Engineer: The target is a type II toxin-antitoxin system RelE/ParE family toxin from Gammaproteobacteria: MSLKWTRKAAADLDAIYDHYVVLIGPEKALKAVQDIVEQVKPLQQVANQGAGRPSEVPGVRTLTLERWPFSAPFRVKGKEIQILRIDRVEITP

The starting nanobody, numbered sequentially along its chain, is: QVQLQESGGGLVQAGGSLRLSCTVSGRLPPRATIGWFRQAAGKGREFVAAMSWDLGLTYHTDSVKGRFTISKDSAKNTMYLQMNSLKPEDTAVYYCAHNPLLGGYDTESLYTNWGQGTQVTVSS

This is the structural model for those sequences.
């Protein structure tokens, strides 16, 4: 299976970098984006595509990411796993 | 200060394969995307494929999906476009280019540095 980042999901990663570069500097901001990408990569494996929770949109599941306040809605379409967005969420204790 | 140079173009029969190379010199910004565009004679430049340099994200236009594969060799600072099952409509000058962002990976105007191009000709 291939992993595809949609145009919107790629733009979301840029916005996340821009947000963190101001707060924690360019090195740590890049590491945050790298960590997000690495947490999403396992979805390429068929065994992992049941990860996350079903969403309100049929066929779309949402993976909640660790360490950073984001979630990743994704879907399987043909031989692709499509990462639709990287959405900011508020983390509550 | 990023410079790009393509190589590997040539003449090939339909159904054949070529591998294009894009050698990058200079320092890439953290989110750099390197992309391939092509321009057939008398037409505009169109997006083919792209890869984020440090994040491993890859993209392909629909007409080349499954036929072209993008990869890199970090030790050689070189990105590759493996082109299989070539068709006469793939005939074009192929350019590699640099975009400092992840978004807009298929948007020509966001690419700030361009190579000189390499000709690919696919005979029928």
């Amino acid at each position: 299976m291939s992993l595809k980042w949609t145009r919107k999901a790629a733009a979301d990663l840029d916005a996340i970098y821009d947000h963190y570069v101001v707060l924690i500097g360019p090195e740590k901001a890049l590491k945050a984006v790298q960590d997000i990408v690495e947490q999403v990569k396992p979805l390429q494996q068929v065994a992992n595509q049941g990860a996350g929770r079903p969403s309100e949109v049929p066929g779309v599941r949402t993976l909640t990411l660790e360490r950073w306040p984001f979630s990743a809605p994704f879907r399987v379409k043909g031989k692709e796993i499509q990462i639709l967005r990287i959405d900011r969420v508020e983390i509550t204790p | 200060q990023v410079q790009l140079q393509e190589s590997g173009g040539g003449l090939v029969q339909a159904g054949g394969s070529l591998r294009l190379s894009c050698t990058v010199s200079g320092r890439l910004p953290p989110r750099a995307t390197i992309g391939w565009f092509r321009q057939a004679a008398g037409k505009g430049r169109e997006f083919v494929a792209a890869m984020s340099w440090d994040l491993g994200l890859t993209y392909h236009t629909d007409s080349v999906k499954g036929r072209f594969t993008i990869s890199k060799d970090s030790a050689k600072n070189t990105m590759y476009l493996q082109m299989n099952s070539l068709k006469p409509e793939d005939t074009a000058v192929y350019y590699c280019a640099h975009n400092p962002l992840l978004g807009g990976y298929d948007t020509e105007s966001l690419y700030t540095n361009w190579g000189q191009g390499t000709q690919v000709t696919v005979s029928s």

Analyst: All structures and outcomes here are computed predictions, not measurements.

Engineer: What does L57F do in the binder's CDR2?

Analyst: It is expected to reduce affinity. Leu57 rests against the target's Trp5 and Val37. Phenylalanine also reaches target Leu13, but binder Tyr105 loses target Ala10, so the bulkier ring may disturb the fit. The starting design remains the template, our best so far.

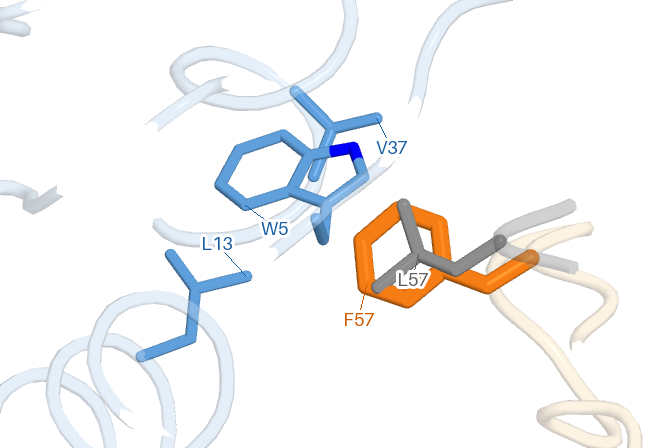
L57F, with the old side chain gray, the new one orange, and target Trp5, Leu13 and Val37 blue. Only one of the repeated predictions is pictured each time, with dashes for its possible hydrogen bonds; some don't hold up in repeat predictions, and the text doesn't count them.

Engineer: And D54N, in the same loop?

Analyst: That swap is expected to enhance affinity, and it joins the template. Asp54 only grazes target Gln34, whereas neutral Asn54 hydrogen-bonds to it through the binder's backbone. The loop may simply sit better.

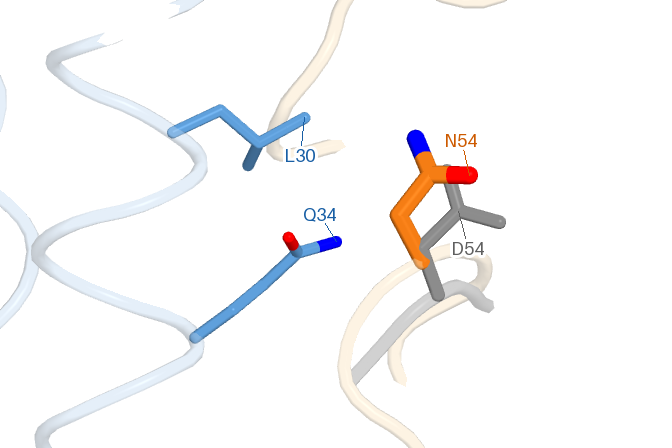
D54N beside target Leu30 and Gln34.

Engineer: How about Y105M in CDR3?

Analyst: Reduced affinity is expected. Tyr105 lies against the target's Arg7 and Ala10 and hydrogen-bonds to the backbone of its Trp5. Flexible methionine keeps no lasting contact.

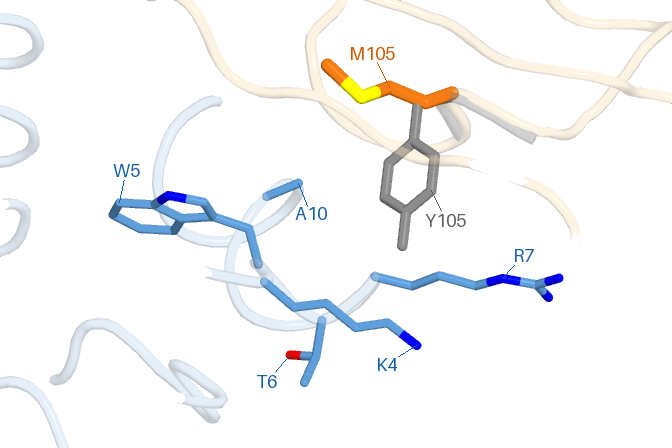
Y105M near target Trp5, Arg7 and Ala10.

Engineer: What does L57F do with Asn54 in place?

Analyst: It is again expected to reduce affinity. The ring adds target Leu13 to Trp5 and Val37, but binder Asn54 loses its bond to target Gln34. Both times, a local gain comes with a loss elsewhere.

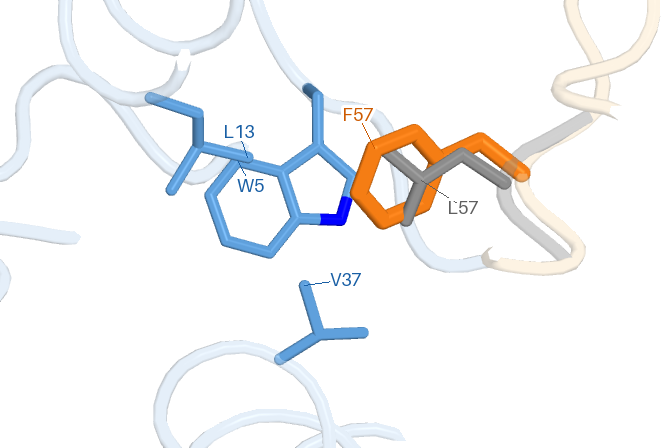
L57F among target Trp5, Leu13 and Val37.

Engineer: What about G103K in CDR3?

Analyst: Affinity is expected to stay about the same, so the template keeps glycine. Lysine preserves the backbone hydrogen bond to target Asp14 and leans on that residue and neighbouring Ala11, with no evident benefit.

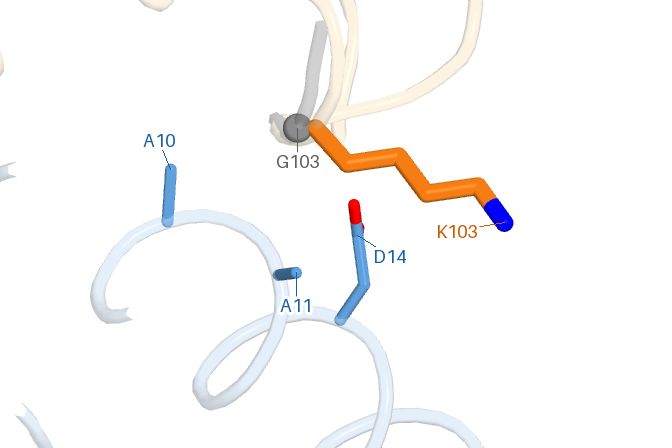
G103K beside target Ala10, Ala11 and Asp14.

Engineer: And next door, L102R?

Analyst: This step is expected to reduce affinity sharply. Leu102 nestles against target Leu13 and Asp14, with a backbone hydrogen bond to the latter. With arginine, no reliable binding arrangement emerges. Despite the nearby acid, this spot probably needs a hydrophobic side chain.

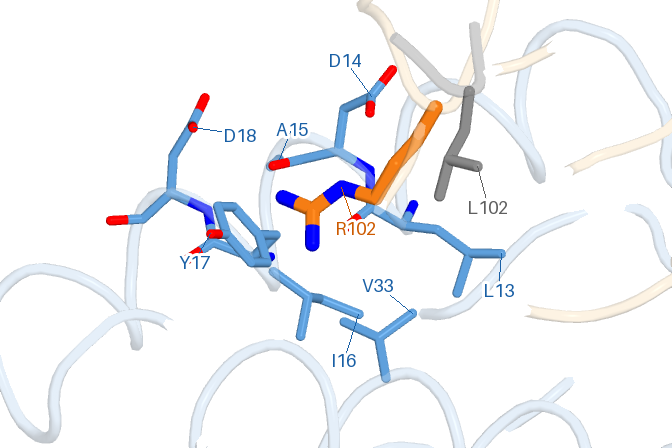
L102R laid onto the earlier design's pose, with target Leu13, Asp14, Tyr17 and Val33.

Engineer: How does Y105F fare?

Analyst: Little change in affinity is expected, and tyrosine stays. Phenylalanine gives up the hydrogen bond to target Trp5 but still meets target Arg7 and Ala10. Alongside the methionine result, this suggests that the ring matters more than the hydroxyl.

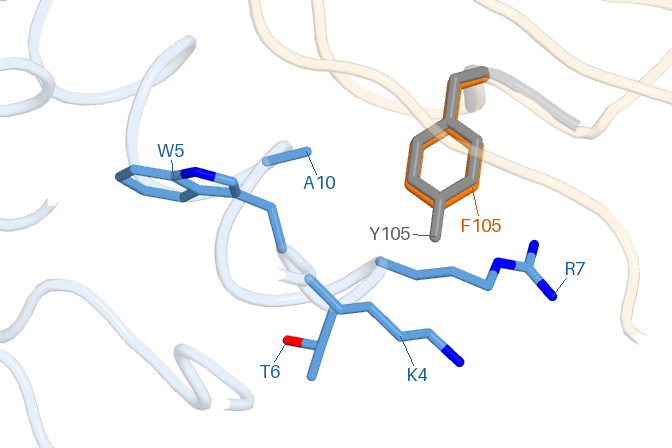
Y105F near target Trp5, Arg7 and Ala10.

Engineer: What about D106N, also in CDR3?

Analyst: It is expected to reduce affinity. Asp106 sits against target Arg7 and forms a salt bridge, which neutral asparagine cannot. The binder adopts a different pose, with Asn106 hydrogen-bonding to the backbone of target Leu3 and, through its own backbone, to target Lys4.

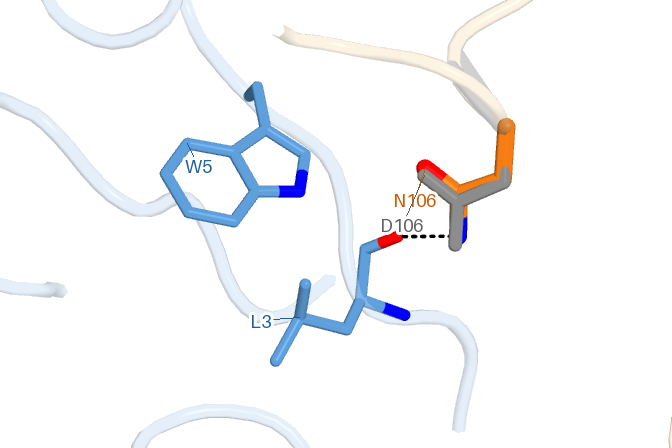
D106N with the old binder laid onto the new pose, beside target Leu3 and Trp5.

Engineer: And D106G?

Analyst: A large reduction in affinity is expected, and the binder cannot be placed with confidence. Both swaps here remove the charge that pairs with target Arg7, and glycine may also loosen the loop.

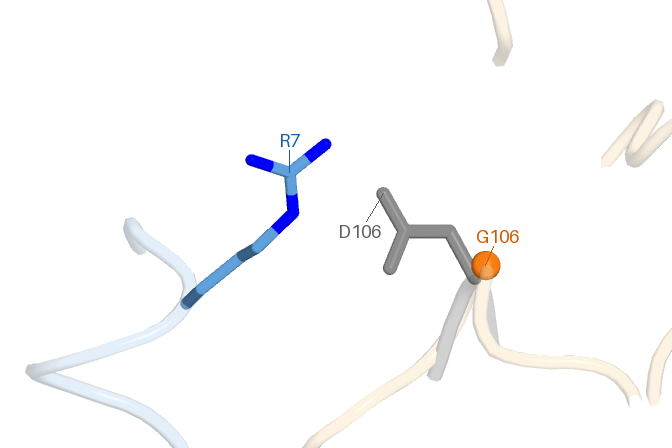
D106G laid onto the earlier design's pose, with target Arg7.

Engineer: What does L101I do in that loop?

Analyst: It is expected to leave affinity much as it is, and is not kept. Either isomer only brushes target Asp14. Lys65, in the binder's framework, gains a contact with target Glu80 to no apparent effect.

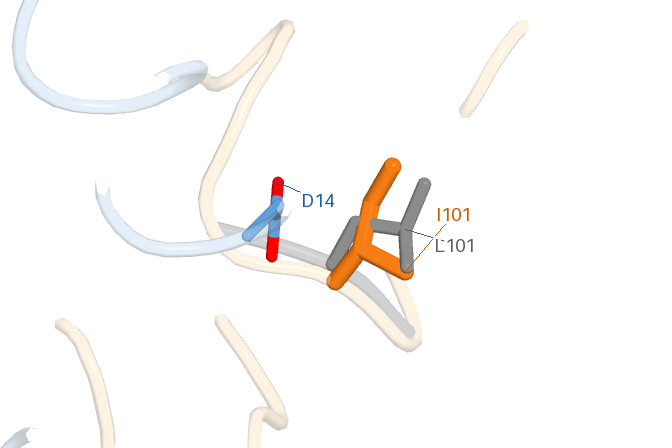
L101I beside target Asp14.

Engineer: How about P30Y in CDR1?

Analyst: Expected affinity is about level, so proline stays. Pro30 touches the target's Tyr17 and Leu30, while tyrosine touches its Pro26, Glu27 and Leu30. Binder Tyr105 also loses its bond to target Trp5, which again looks dispensable.

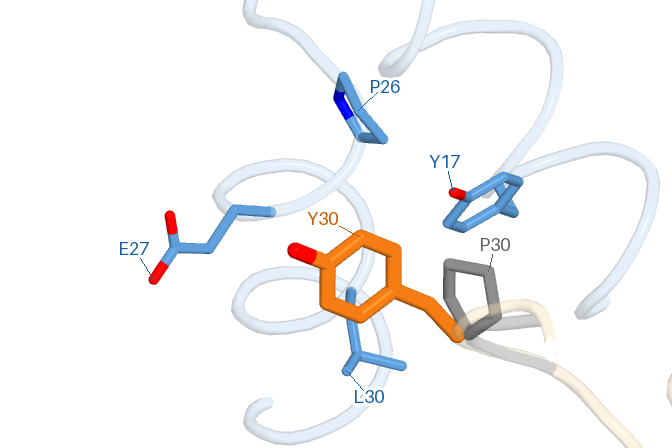
P30Y near target Tyr17, Pro26, Glu27 and Leu30.

Engineer: Back in CDR3, what about G103L?

Analyst: That is expected to reduce affinity. Leucine keeps glycine's backbone bond to target Asp14 and adds contact with target Ala11 and Asp14. Binder Arg31 and Leu102 also gain contacts, with target Asp14 and Ala10 respectively. These gains do not explain the drop.

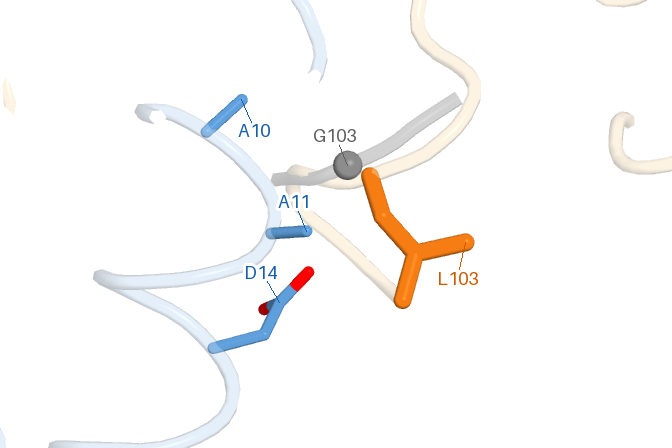
G103L beside target Ala10, Ala11 and Asp14.

Engineer: And L55N in CDR2?

Analyst: The swap is expected to reduce affinity greatly. Leu55 lies against Val33 and Gln34 on a target helix, and asparagine yields no dependable pose. A polar amide is probably a poor substitute for leucine's hydrophobic surface there.

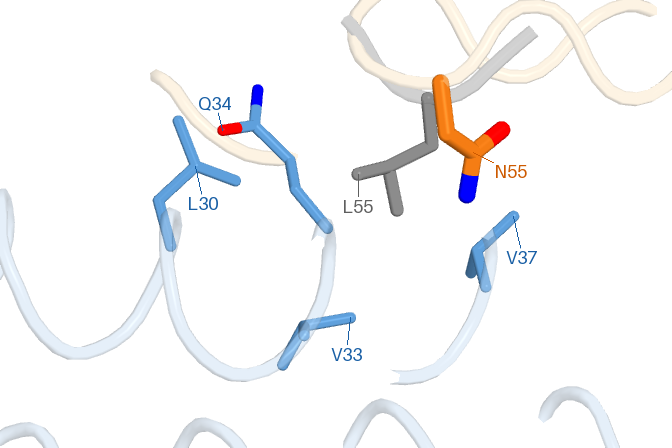
L55N laid onto the earlier design's pose, with target Leu30, Val33, Gln34 and Val37.

Engineer: What does L102F do in CDR3?

Analyst: It is expected to enhance affinity greatly, and it joins Asn54 in the template. Phenylalanine keeps leucine's contacts with target Leu13 and Asp14, including the backbone bond, and extends to target Tyr17 and Val33. The ring seems to fill a hydrophobic space between helices. Binder Arg31 gains a hydrogen bond to the backbone of target Asp14, and binder Leu55 reaches target Val37. Meanwhile, binder Pro30 loses target Tyr17, and binder Tyr105 its bond to target Trp5.

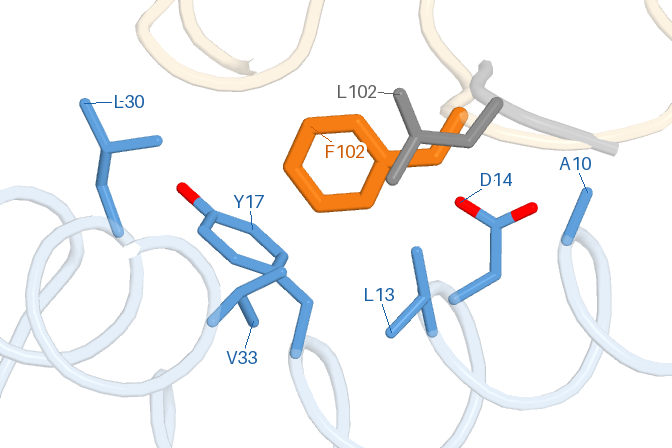
L102F among target Leu13, Asp14, Tyr17 and Val33.

Engineer: And F102V from there?

Analyst: A steep reduction in affinity is expected. Valine keeps the backbone bond and touches target Ala10 and Asp14, but loses target Leu13, Tyr17 and Val33. The new contacts of binder Arg31 and Leu55 vanish too, though Pro30 regains target Tyr17. The position apparently needs reach as well as hydrophobicity.

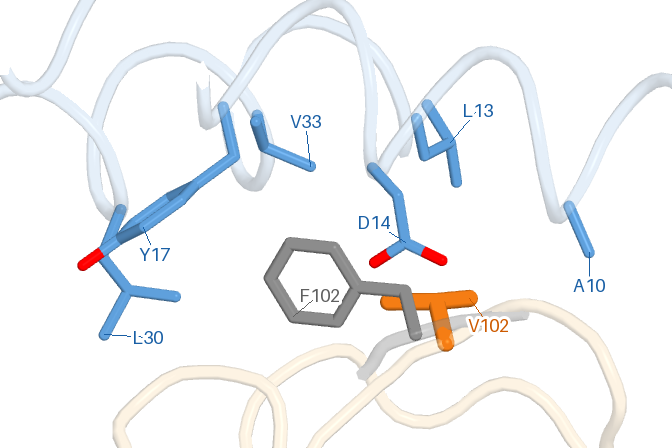
F102V with target Ala10, Leu13, Asp14, Tyr17 and Val33.

Engineer: How does P30L fare in CDR1?

Analyst: Affinity is expected to hold roughly steady, and the template is unchanged. Proline now touches the target's Pro26 and Leu30, and leucine adds its Glu27. As with tyrosine, reaching that residue brings no clear advantage.

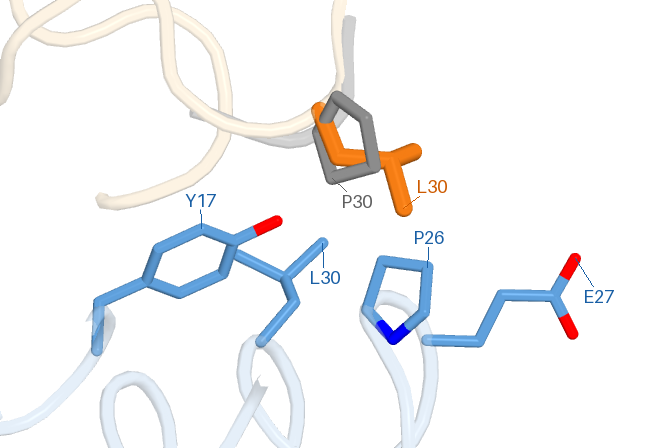
P30L near target Tyr17, Pro26, Glu27 and Leu30.

Engineer: What about N54D, restoring the original CDR2 residue?

Analyst: No real change in affinity is expected, so Asn54 stays. Both residues now touch target Leu30 and make the backbone bond to target Gln34. Asparagine's earlier advantage seems to depend on context, perhaps because binder Phe102 now helps seat the interface either way.

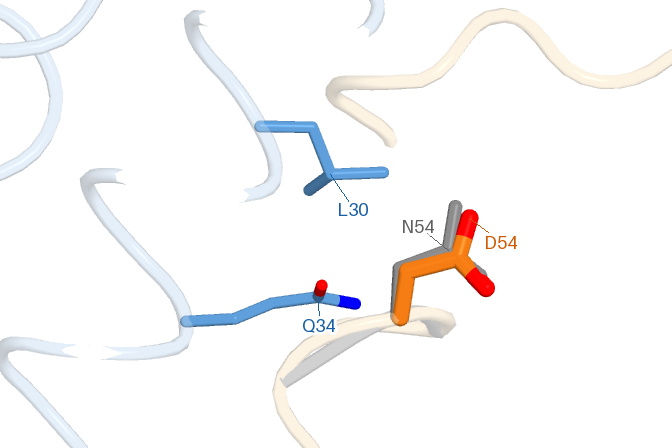
N54D beside target Leu30 and Gln34.

Engineer: And R31Y in CDR1?

Analyst: This step is expected to reduce affinity severely. Arg31 forms salt bridges with target Asp14 and Asp18, bonds to the backbone of the former and lies against target Tyr17. Tyrosine gives no trustworthy pose, probably because a neutral ring cannot replace that charge pairing.

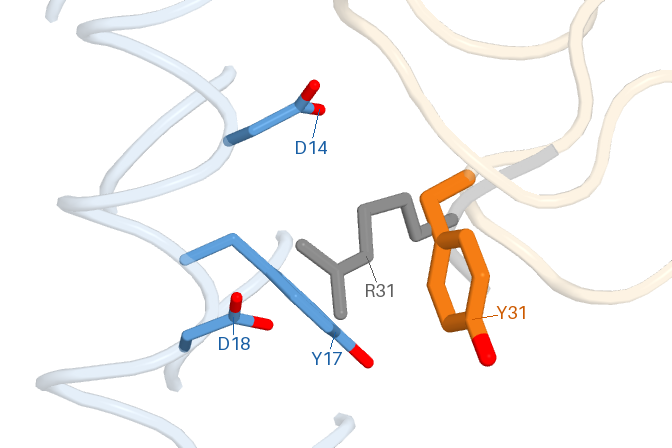
R31Y laid onto the earlier design's pose, with target Asp14, Tyr17 and Asp18.

Engineer: What does L57I do in CDR2?

Analyst: It is expected to leave affinity essentially unchanged, and leucine stays. Both isomers meet target Trp5 and Val37, suggesting that this site tolerates different branching better than extra bulk.

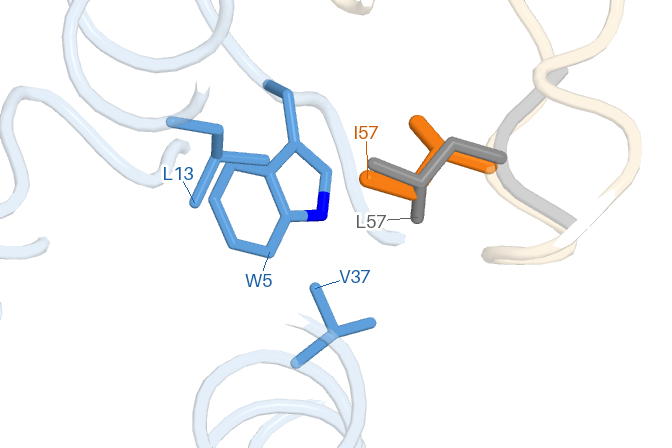
L57I among target Trp5, Leu13 and Val37.

Engineer: Which design is best overall?

Analyst: The one carrying D54N and L102F, which is expected to have much higher affinity than the start and has a confidently predicted interface: QVQLQESGGGLVQAGGSLRLSCTVSGRLPPRATIGWFRQAAGKGREFVAAMSWNLGLTYHTDSVKGRFTISKDSAKNTMYLQMNSLKPEDTAVYYCAHNPLFGGYDTESLYTNWGQGTQVTVSS

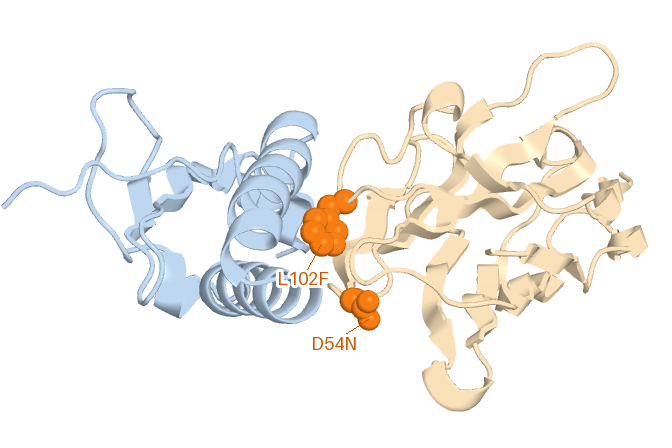
The final complex, with the target pale blue, the binder pale orange and the side chains changed by D54N and L102F as orange spheres.

Engineer: So what does this target want from a binder?

Analyst: The predictions favor hydrophobic contacts supported by charge pairs. Binder position 102 does best with phenylalanine, reaching target Leu13, Tyr17 and Val33. Leucine suits 55, leucine or isoleucine suits 57, and an aromatic ring suits 105. Binder Arg31 pairs with target Asp14 and Asp18, and binder Asp106 with target Arg7.

Binder positions 30 and 101 tolerate the swaps tried, and 54 accepts asparagine or aspartate once Phe102 is present. The predictions disfavor removing the charge at 31 or 106, arginine or valine at 102, asparagine at 55, phenylalanine at 57, leucine at 103 and methionine at 105.